# Side-chain replacements in an antibody Fv against a 13 kDa ribonucleoprotein-associated protein

The starting design was an antibody Fv set against helices and an adjoining loop of a 13 kDa ribonucleoprotein-associated protein from the Colletotrichum destructivum species complex.

Target sequence: MSDTLVAQIPQSFHHESQEVPGQSYPEPKPAALSDDLGNELYELLLLAFDQDQAVEGTTKVYEAVSNGEAELVVCAADVVRDFALDHVPALCESHGVLHVFVPSRYVLGQRCGFDYSISAATITSHEDSDLAAAINELKEKLQENQSRM

Starting design: VH: EVQLQESGPSLVKPSQTLSLTCSVTGDSVTRLRLSWIRKFPGNKLEYMGYIDGDGYTEYHPSLKSRISITRDTSKNQYYLQLNSVTTEDTATYYCASLRRDVWGAGTTVTVSS VL: DIVLTQSPATLSVTPGDSVSLSCRASQSVSILLHWYQQKSHESPRLLIKYASQSVSGIPSRFSGSGSGTDFTLSINSVETEDFGMYFCQQSFTLIPTFGGGTKLEIK

Folding the sequences together gives this model.
């Protein structure tokens, strides 16, 4: 394996404290989502996973953003000491990809229909997606929400 | 194809610990969320708790002080322990993978002196 | 702590009738509401997932509708094999809850 950063990022379970989550530079703070807006997000994620238009897991999300395939990124705020996840917000900003935080990786996993928790998920780009209008509408609502913060 | 089978005692005395096993074939306990669900006399279902593929557990608040759900990855089995049982714990106990719609056959446990 | 209230508690019908079973949640559960059937001496069986999605192997006479707090399971032209208990279950919270059930019985 010649890939160094992505392939060698440790698994996110209870990982070591040797790395400082968040840099000394300003970190994005989780935006507050109303219950209604959060539920719209989870519903869209569920539909996207059902149609194979989403991926889960910090590594897959990082790759999707890097490759220009990510439409909307969701990160769980209760994950600590995940080196790859700590860098996802900055990667999203550098690629012009909207990202939001949700409070619980366990809820995120359950709402997406998984038998396990997930630290991050993304809706991916598809040329002929039935979800395109819903994705764009939600992105506008999320962007407006972040502007008020 | 995932298959689930409960085993354990059919009779437990009050104040003792109820211990049940759920044996799994067709997939690994490290990839499944396994739920314990019981049906009381009168056909009422109660979701007791789960253990997910990461080993995280969550329990029904009314049971939290006396329930334990664990697994053994080498035996590919799940376990339920319910401490300090009373006659109110008399029920049919199921292990289930709800996302897969796979249920064990259930095991009836009577708590009686 | 989301309470699911099913009504009616018992529904007596003749084979061939069409029926609707109600499940109402104490707060919104979005579309995260599922329907199960349990016949005597059997384990529960999933009929409808995510409020209205069909499940492989389930007869098309079963359908679901609703979102938020009000959900309906419809059985078009009940057959003799359909008699038994019906439960709704929400997966909105980490610990799901079940409704109290509706017994579908022969008139």
């Amino acid at each position: 394996m010649s890939d160094t950063l992505v392939a060698q990022i440790p698994q996110s379970f209870h990982h070591e404290s040797q790395e400082v989550p968040g840099q000394s530079y300003p970190e994005p703070k989780p935006a507050a989502l109303s219950d209604d807006l959060g539920n719209e997000l989870y519903e869209l994620l569920l539909l996207a996973f059902d149609q194979d238009q989403a991926v889960e897991g910090t590594t897959k999300v990082y790759e999707a953003v890097s490759n220009g395939e990510a439409e909307l990124v969701v990160c769980a705020a209760d994950v600590v000491r995940d080196f790859a996840l700590d860098h996802v917000p900055a990667l999203c900003e550098s690629h012009g990809v909207l990202h939001v935080f949700v409070p619980s990786r366990y809820v995120l996993g359950q709402r997406c229909g998984f038998d396990y928790s997930i630290s991050a998920a993304t809706i991916t780009s598809h040329e002929d997606s039935d979800l395109a209008a819903a994705i764009n509408e939600l992105k506008e609502k999320l962007q407006e929400n972040q502007s008020r913060m | 194809e995932v298959q689930l089978q409960e085993s354990g005692p059919s009779l437990v005395k009050p104040s003792q610990t109820l211990s049940l096993t759920c044996s799994v074939t067709g997939d690994s306990v490290t990839r499944l969320r396994l739920s314990w669900i019981r049906k009381f006399p009168g056909n009422k279902l109660e979701y007791m708790g789960y253990i997910d593929g990461d080993g995280y557990t969550e329990y029904h608040p009314s049971l939290k002080s006396r329930i334990s759900i664990t697994r053994d990855t080498s035996k590919n089995q799940y376990y339920l322990q319910l401490n300090s049982v009373t006659t109110e714990d008399t029920a049919t106990y199921y292990c289930a993978s709800l996302r897969r719609d796979v249920w064990g056959a259930g095991t009836t446990v009577t708590v009686s002196s | 702590d989301i309470v699911l209230t099913q009504s009616p508690a018992t529904l007596s019908v003749t084979p061939g009738d069409s029926v609707s079973l109600s499940c109402r949640a104490s707060q919104s559960v979005s579309i995260l509401l599922h329907w199960y059937q349990q016949k005597s001496h059997e384990s529960p069986r999933l009929l409808i997932k995510y409020a209205s999605q069909s499940v492989s192997g389930i007869p098309s006479r079963f359908s679901g509708s609703g979102s938020g707090t009000d959900f309906t399971l419809s059985i078009n032209s009940v057959e003799t094999e359909d008699f038994g208990m019906y439960f709704c279950q929400q997966s909105f919270t980490l610990i799901p809850t079940f409704g109290g059930g509706t017994k579908l019985e022969i008139k």

Residues are numbered sequentially along each chain, with the antibody's marked heavy or light. The heavy chain lay along the target loop from Gly113 to Ser117 and reached Tyr106 and Gln110. The light chain covered two helical stretches, from Asn39 to Leu46 and from Tyr106 to Arg111. The structures and binding effects described here, however plausible, were computed and not measured.

## Trial 1: heavy R33S and light S91A

Heavy Arg33, in CDR-H1, hydrogen-bonded to target Gln110 and rested against Asp115. Light Ser91, in CDR-L3, bonded to Gln110 through its backbone. Here heavy R33S and light S91A together lowered predicted binding sharply.

The variant could not be placed reliably on the target. Serine probably lacked the reach of arginine, but the two effects could not be separated. The starting design remained the running best.

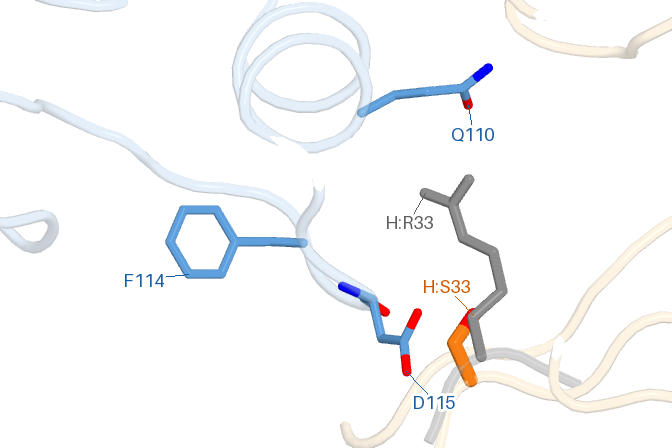
Heavy R33S near target Gln110, Phe114 and Asp115, overlaid on the earlier pose, with the old side chain gray, the new one orange and target residues blue. Here and below, any dashes link polar atoms that lie close in one sampled model; the text goes by what most predictions agree on, which may be fewer bonds.

## Trial 2: light S91R and F92Y

Beside light Ser91 and its bond to Gln110, light Phe92 lay against target Asn39 and Arg111, bonding to the latter through its backbone. The pair S91R and F92Y greatly weakened modelled binding.

Both backbone bonds survived and light Tyr92 gained a hydrogen bond to Asn39, but its packing there was lost, as was the bond from heavy Asp54 to the side chain of target Ser117. A bulky cation near target Arg111 may have unsettled the fit, though neither replacement was tested alone. Both were dropped.

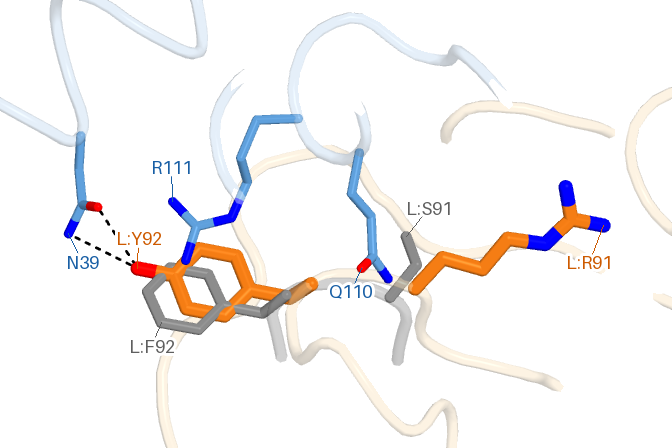
Light S91R and F92Y with target Asn39, Gln110 and Arg111.

## Trial 3: light L94N

Light Leu94, in CDR-L3, nestled against target Tyr106, Val107 and Gln110. The L94N variant was predicted to lose much of its affinity for the target.

No dependable pose emerged. Asparagine is close to leucine in size but polar, so this patch probably needed a hydrophobic partner. Leucine stayed.

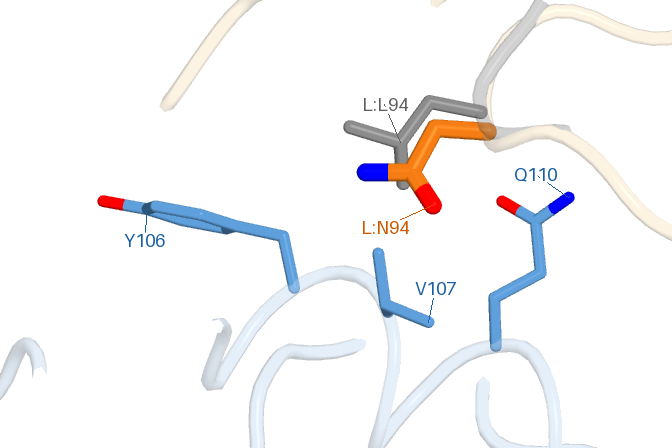
Light L94N, overlaid on the earlier pose, beside target Tyr106, Val107 and Gln110.

## Trial 4: heavy Y56N

Heavy Tyr56, in CDR-H2, leaned on target Tyr106. With Y56N, computed binding went down.

Asparagine still touched Tyr106 and added a hydrogen bond to it. That bond apparently did not repay the loss of a broad aromatic surface, and tyrosine was retained.

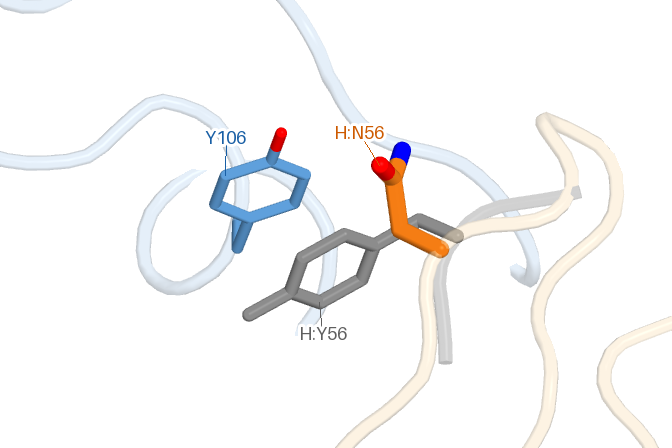
Heavy Y56N against target Tyr106.

## Trial 5: heavy D52N

Heavy Asp52, also in CDR-H2, only grazed target Tyr106, Asp115, Tyr116 and Ser117. Swapping in D52N was expected to leave the Fv a far weaker binder.

The complex could no longer be modelled with confidence, which such faint contacts did not explain. The carboxylate may have helped organize the antibody's own loops, and it was kept.

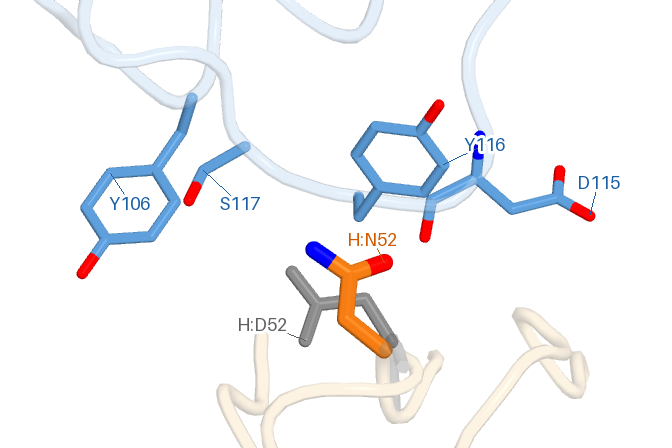
Heavy D52N near target Tyr106, Asp115, Tyr116 and Ser117.

## Trial 6: heavy R33K

Heavy Arg33 still bonded to target Gln110 and lay against Asp115. For predicted binding to the target, R33K was beneficial.

Lysine made the same contacts, so they did not account for the gain. Its slimmer tip may have fitted better while preserving a positive charge near Asp115. This variant became the running best.

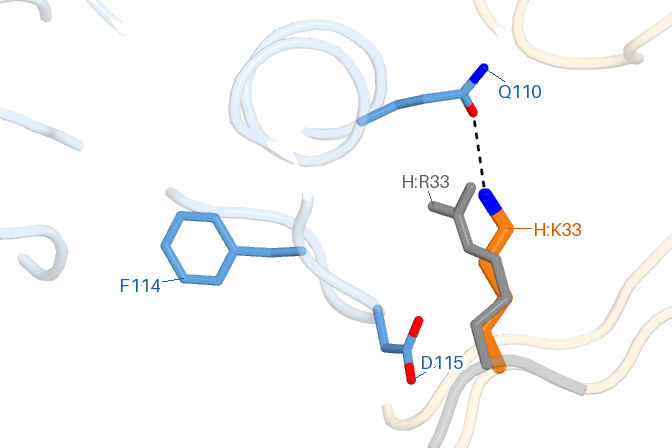
Heavy R33K with target Gln110, Phe114 and Asp115.

## Trial 7: light Y50Q

Light Tyr50, in CDR-L2, covered target Leu46. Here Y50Q lowered modelled binding.

Glutamine scarcely reached Leu46. Light Leu32 picked up contact with that residue, but light Ser30 lost its hold on target Glu43, and heavy Arg99 came away from Phe114. The ring probably both shielded the leucine and steadied the wider interface, and it was left in place.

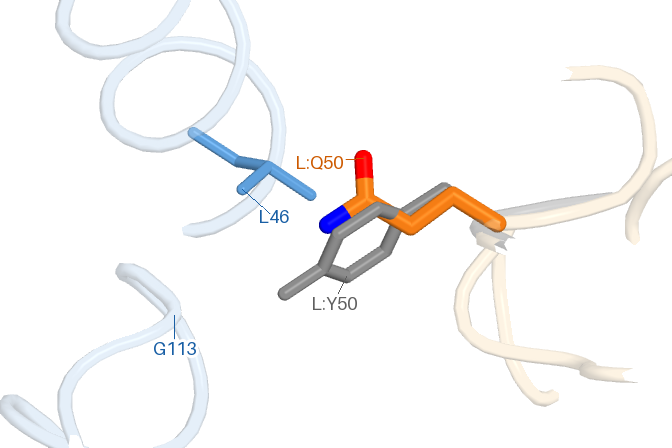
Light Y50Q near target Leu46 and Gly113.

## Trial 8: heavy R31L

Heavy Arg31, in CDR-H1, merely brushed target Asp115. R31L had little effect on predicted binding.

Leucine found no lasting contact, and heavy Arg99 stopped packing against target Gly113. The charge at position 31 was probably too peripheral to matter much. The running best was unchanged.

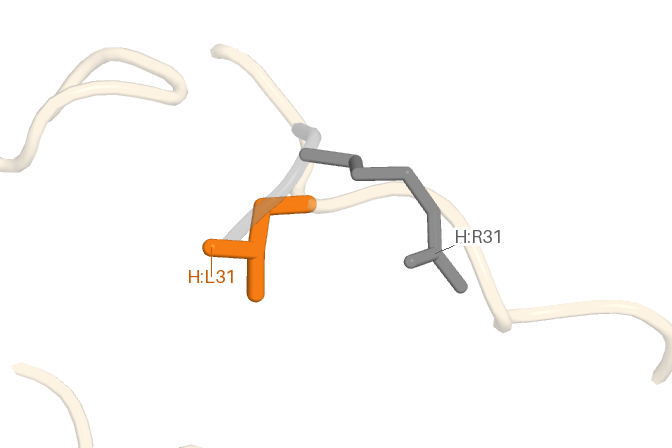
Heavy R31L, with no target residue near enough to be drawn.

## Trial 9: light F92Y and T93D

Light Phe92 sat against target Asn39 and Arg111, with a backbone bond to Arg111, while the backbone of light Thr93 bonded to Gln110. The variant combining F92Y and T93D was predicted to gain affinity.

Both backbone bonds persisted, and light Tyr92 hydrogen-bonded to Asn39 while still packing against it. Heavy Lys33 gained a backbone bond to Asp115, and light Ile31 met Glu43. Light Ser30 shifted its packing from Glu43 to Asn39, and heavy Arg99 lost its packing against Gly113.

The added hydroxyl offered a plausible explanation, though neither replacement was isolated. The presence of tyrosine here also cast suspicion on S91R in Trial 2. Both replacements entered the running best.

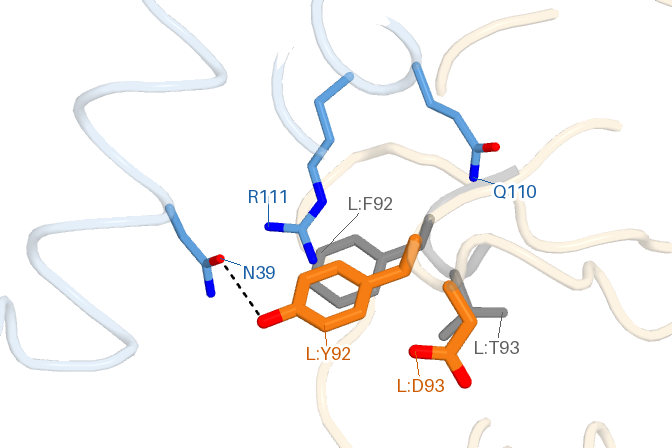
Light F92Y and T93D with target Asn39, Gln110 and Arg111.

## Trial 10: light L32Y

Light Leu32, in CDR-L1, rested against target Arg111. With L32Y, computed binding went up.

Tyrosine kept that contact and added hydrogen bonds to the backbone of target Tyr42 and Arg111. Its longer side chain apparently carried a hydroxyl to polar groups that leucine could not engage. The replacement was carried forward.

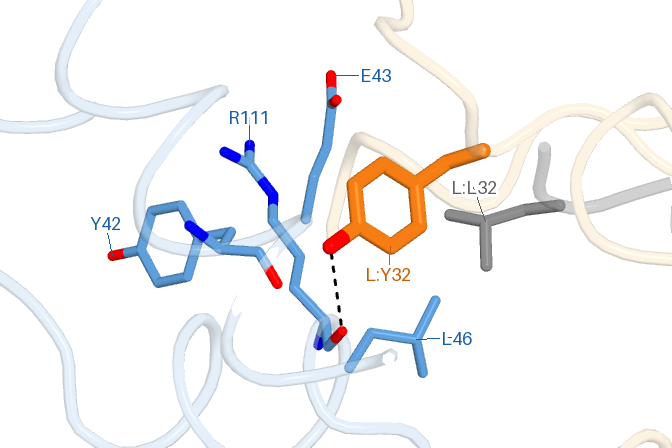
Light L32Y among target Tyr42, Glu43, Leu46 and Arg111.

## Trial 11: light Y92E

Light Tyr92 packed against target Asn39 and Arg111 and hydrogen-bonded to both, reaching Arg111 through its backbone. Swapping in Y92E was expected to leave the Fv a weaker binder.

Glutamate kept the Arg111 contacts and added a salt bridge there, but gave up Asn39. The ion pair seemed to be worth less than a ring spanning both residues, so tyrosine stayed.

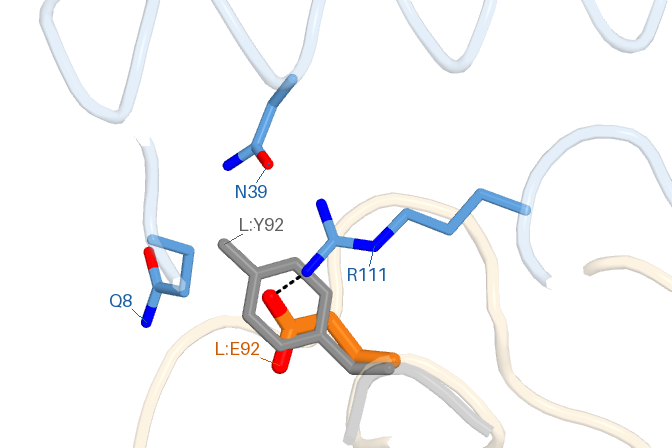
Light Y92E with target Gln8, Asn39 and Arg111.

## Trial 12: light D93K

Light Asp93 bonded to target Gln110 through its backbone. For modelled binding, D93K was essentially neutral.

Lysine kept the same bond. Tolerance of a charge reversal suggested that the main chain did the work at this position. The running best retained aspartate.

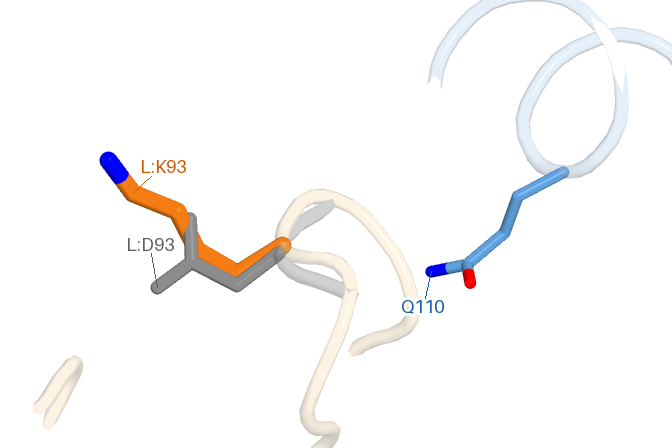
Light D93K beside target Gln110.

## Trial 13: light S30L

Light Ser30, in CDR-L1, touched target Asn39 and hydrogen-bonded to Glu43. Here S30L lowered predicted binding.

Leucine lay against both residues but could not make the hydrogen bond. Light Tyr92 also lost its packing against Asn39, although heavy Arg99 regained its packing against Gly113. A small hydroxyl probably suited this polar spot better than a bulky hydrocarbon, and serine was kept.

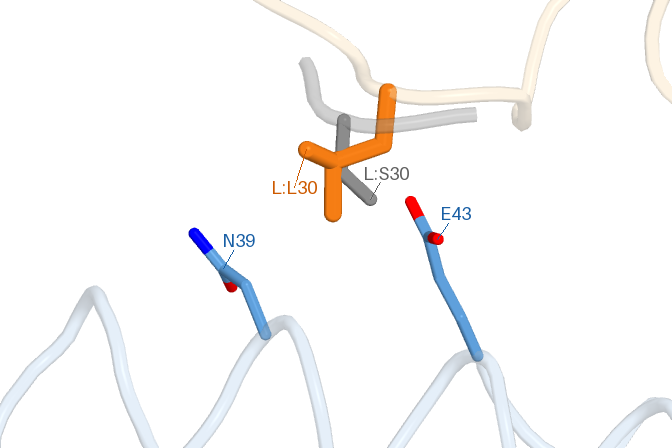
Light S30L against target Asn39 and Glu43.

## Trial 14: heavy L32Y

Heavy Leu32, in CDR-H1, made only glancing contact with target Asp115. Heavy L32Y had no appreciable effect on computed binding.

Tyrosine's contact was equally faint, suggesting that this side chain pointed largely away from the target. The replacement was not adopted.

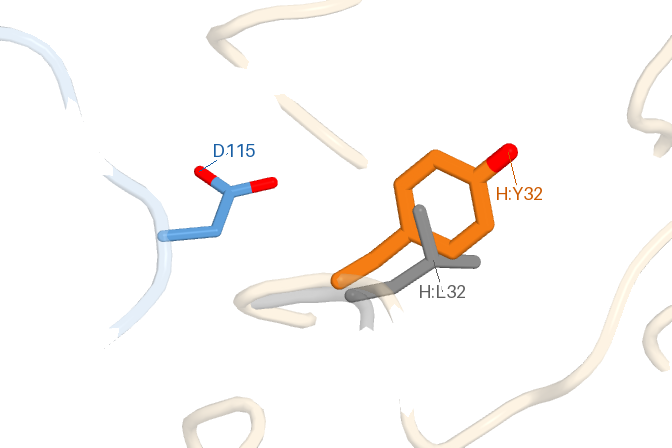
Heavy L32Y near target Asp115.

## What the target wants from a binder

The best design overall came from Trial 10 and carried heavy R33K with light L32Y, F92Y and T93D. Its interface was modelled with confidence, and it was predicted to bind far better than the starting design.

Final design: VH: EVQLQESGPSLVKPSQTLSLTCSVTGDSVTRLKLSWIRKFPGNKLEYMGYIDGDGYTEYHPSLKSRISITRDTSKNQYYLQLNSVTTEDTATYYCASLRRDVWGAGTTVTVSS VL: DIVLTQSPATLSVTPGDSVSLSCRASQSVSIYLHWYQQKSHESPRLLIKYASQSVSGIPSRFSGSGSGTDFTLSINSVETEDFGMYFCQQSYDLIPTFGGGTKLEIK

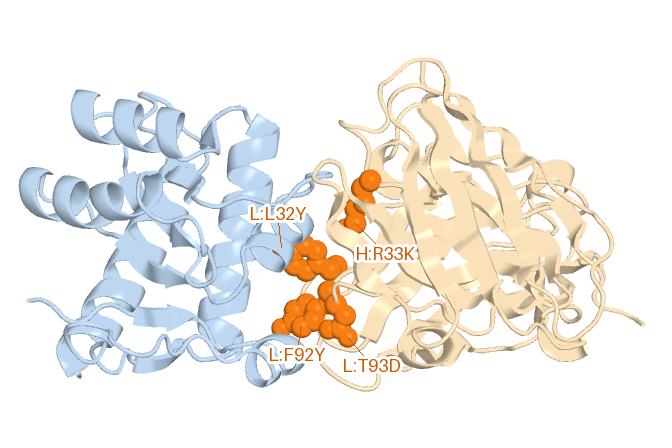
The final complex, with the target pale blue, the binder pale orange and the side chains that differ from the start as orange spheres.

Target Gln110 and Arg111 formed the center of the site, held by backbone bonds from light residues 91 to 93. Around them, the predictions favored lysine at heavy 33, between Gln110 and Asp115, and tyrosines at light 32 and 92, which combined packing against Arg111 with hydrogen bonding. They favored leucine at light 94 against Tyr106 and Val107, aromatic rings at heavy 56 and light 50 over Tyr106 and Leu46, and a small hydroxyl at light 30 for Glu43. Heavy Gly53, Asp54 and Arg99 bonded to the target loop, but were never varied.

The predictions argued against exchanging ring or leucine packing for polar groups, even when a hydrogen bond or salt bridge appeared, and against neutralizing heavy Asp52. Light Ser91 seemed safest left alone, although it was only changed in pairs. Heavy 31, heavy 32 and light 93 tolerated substitution, but single replacements there brought no predicted gain.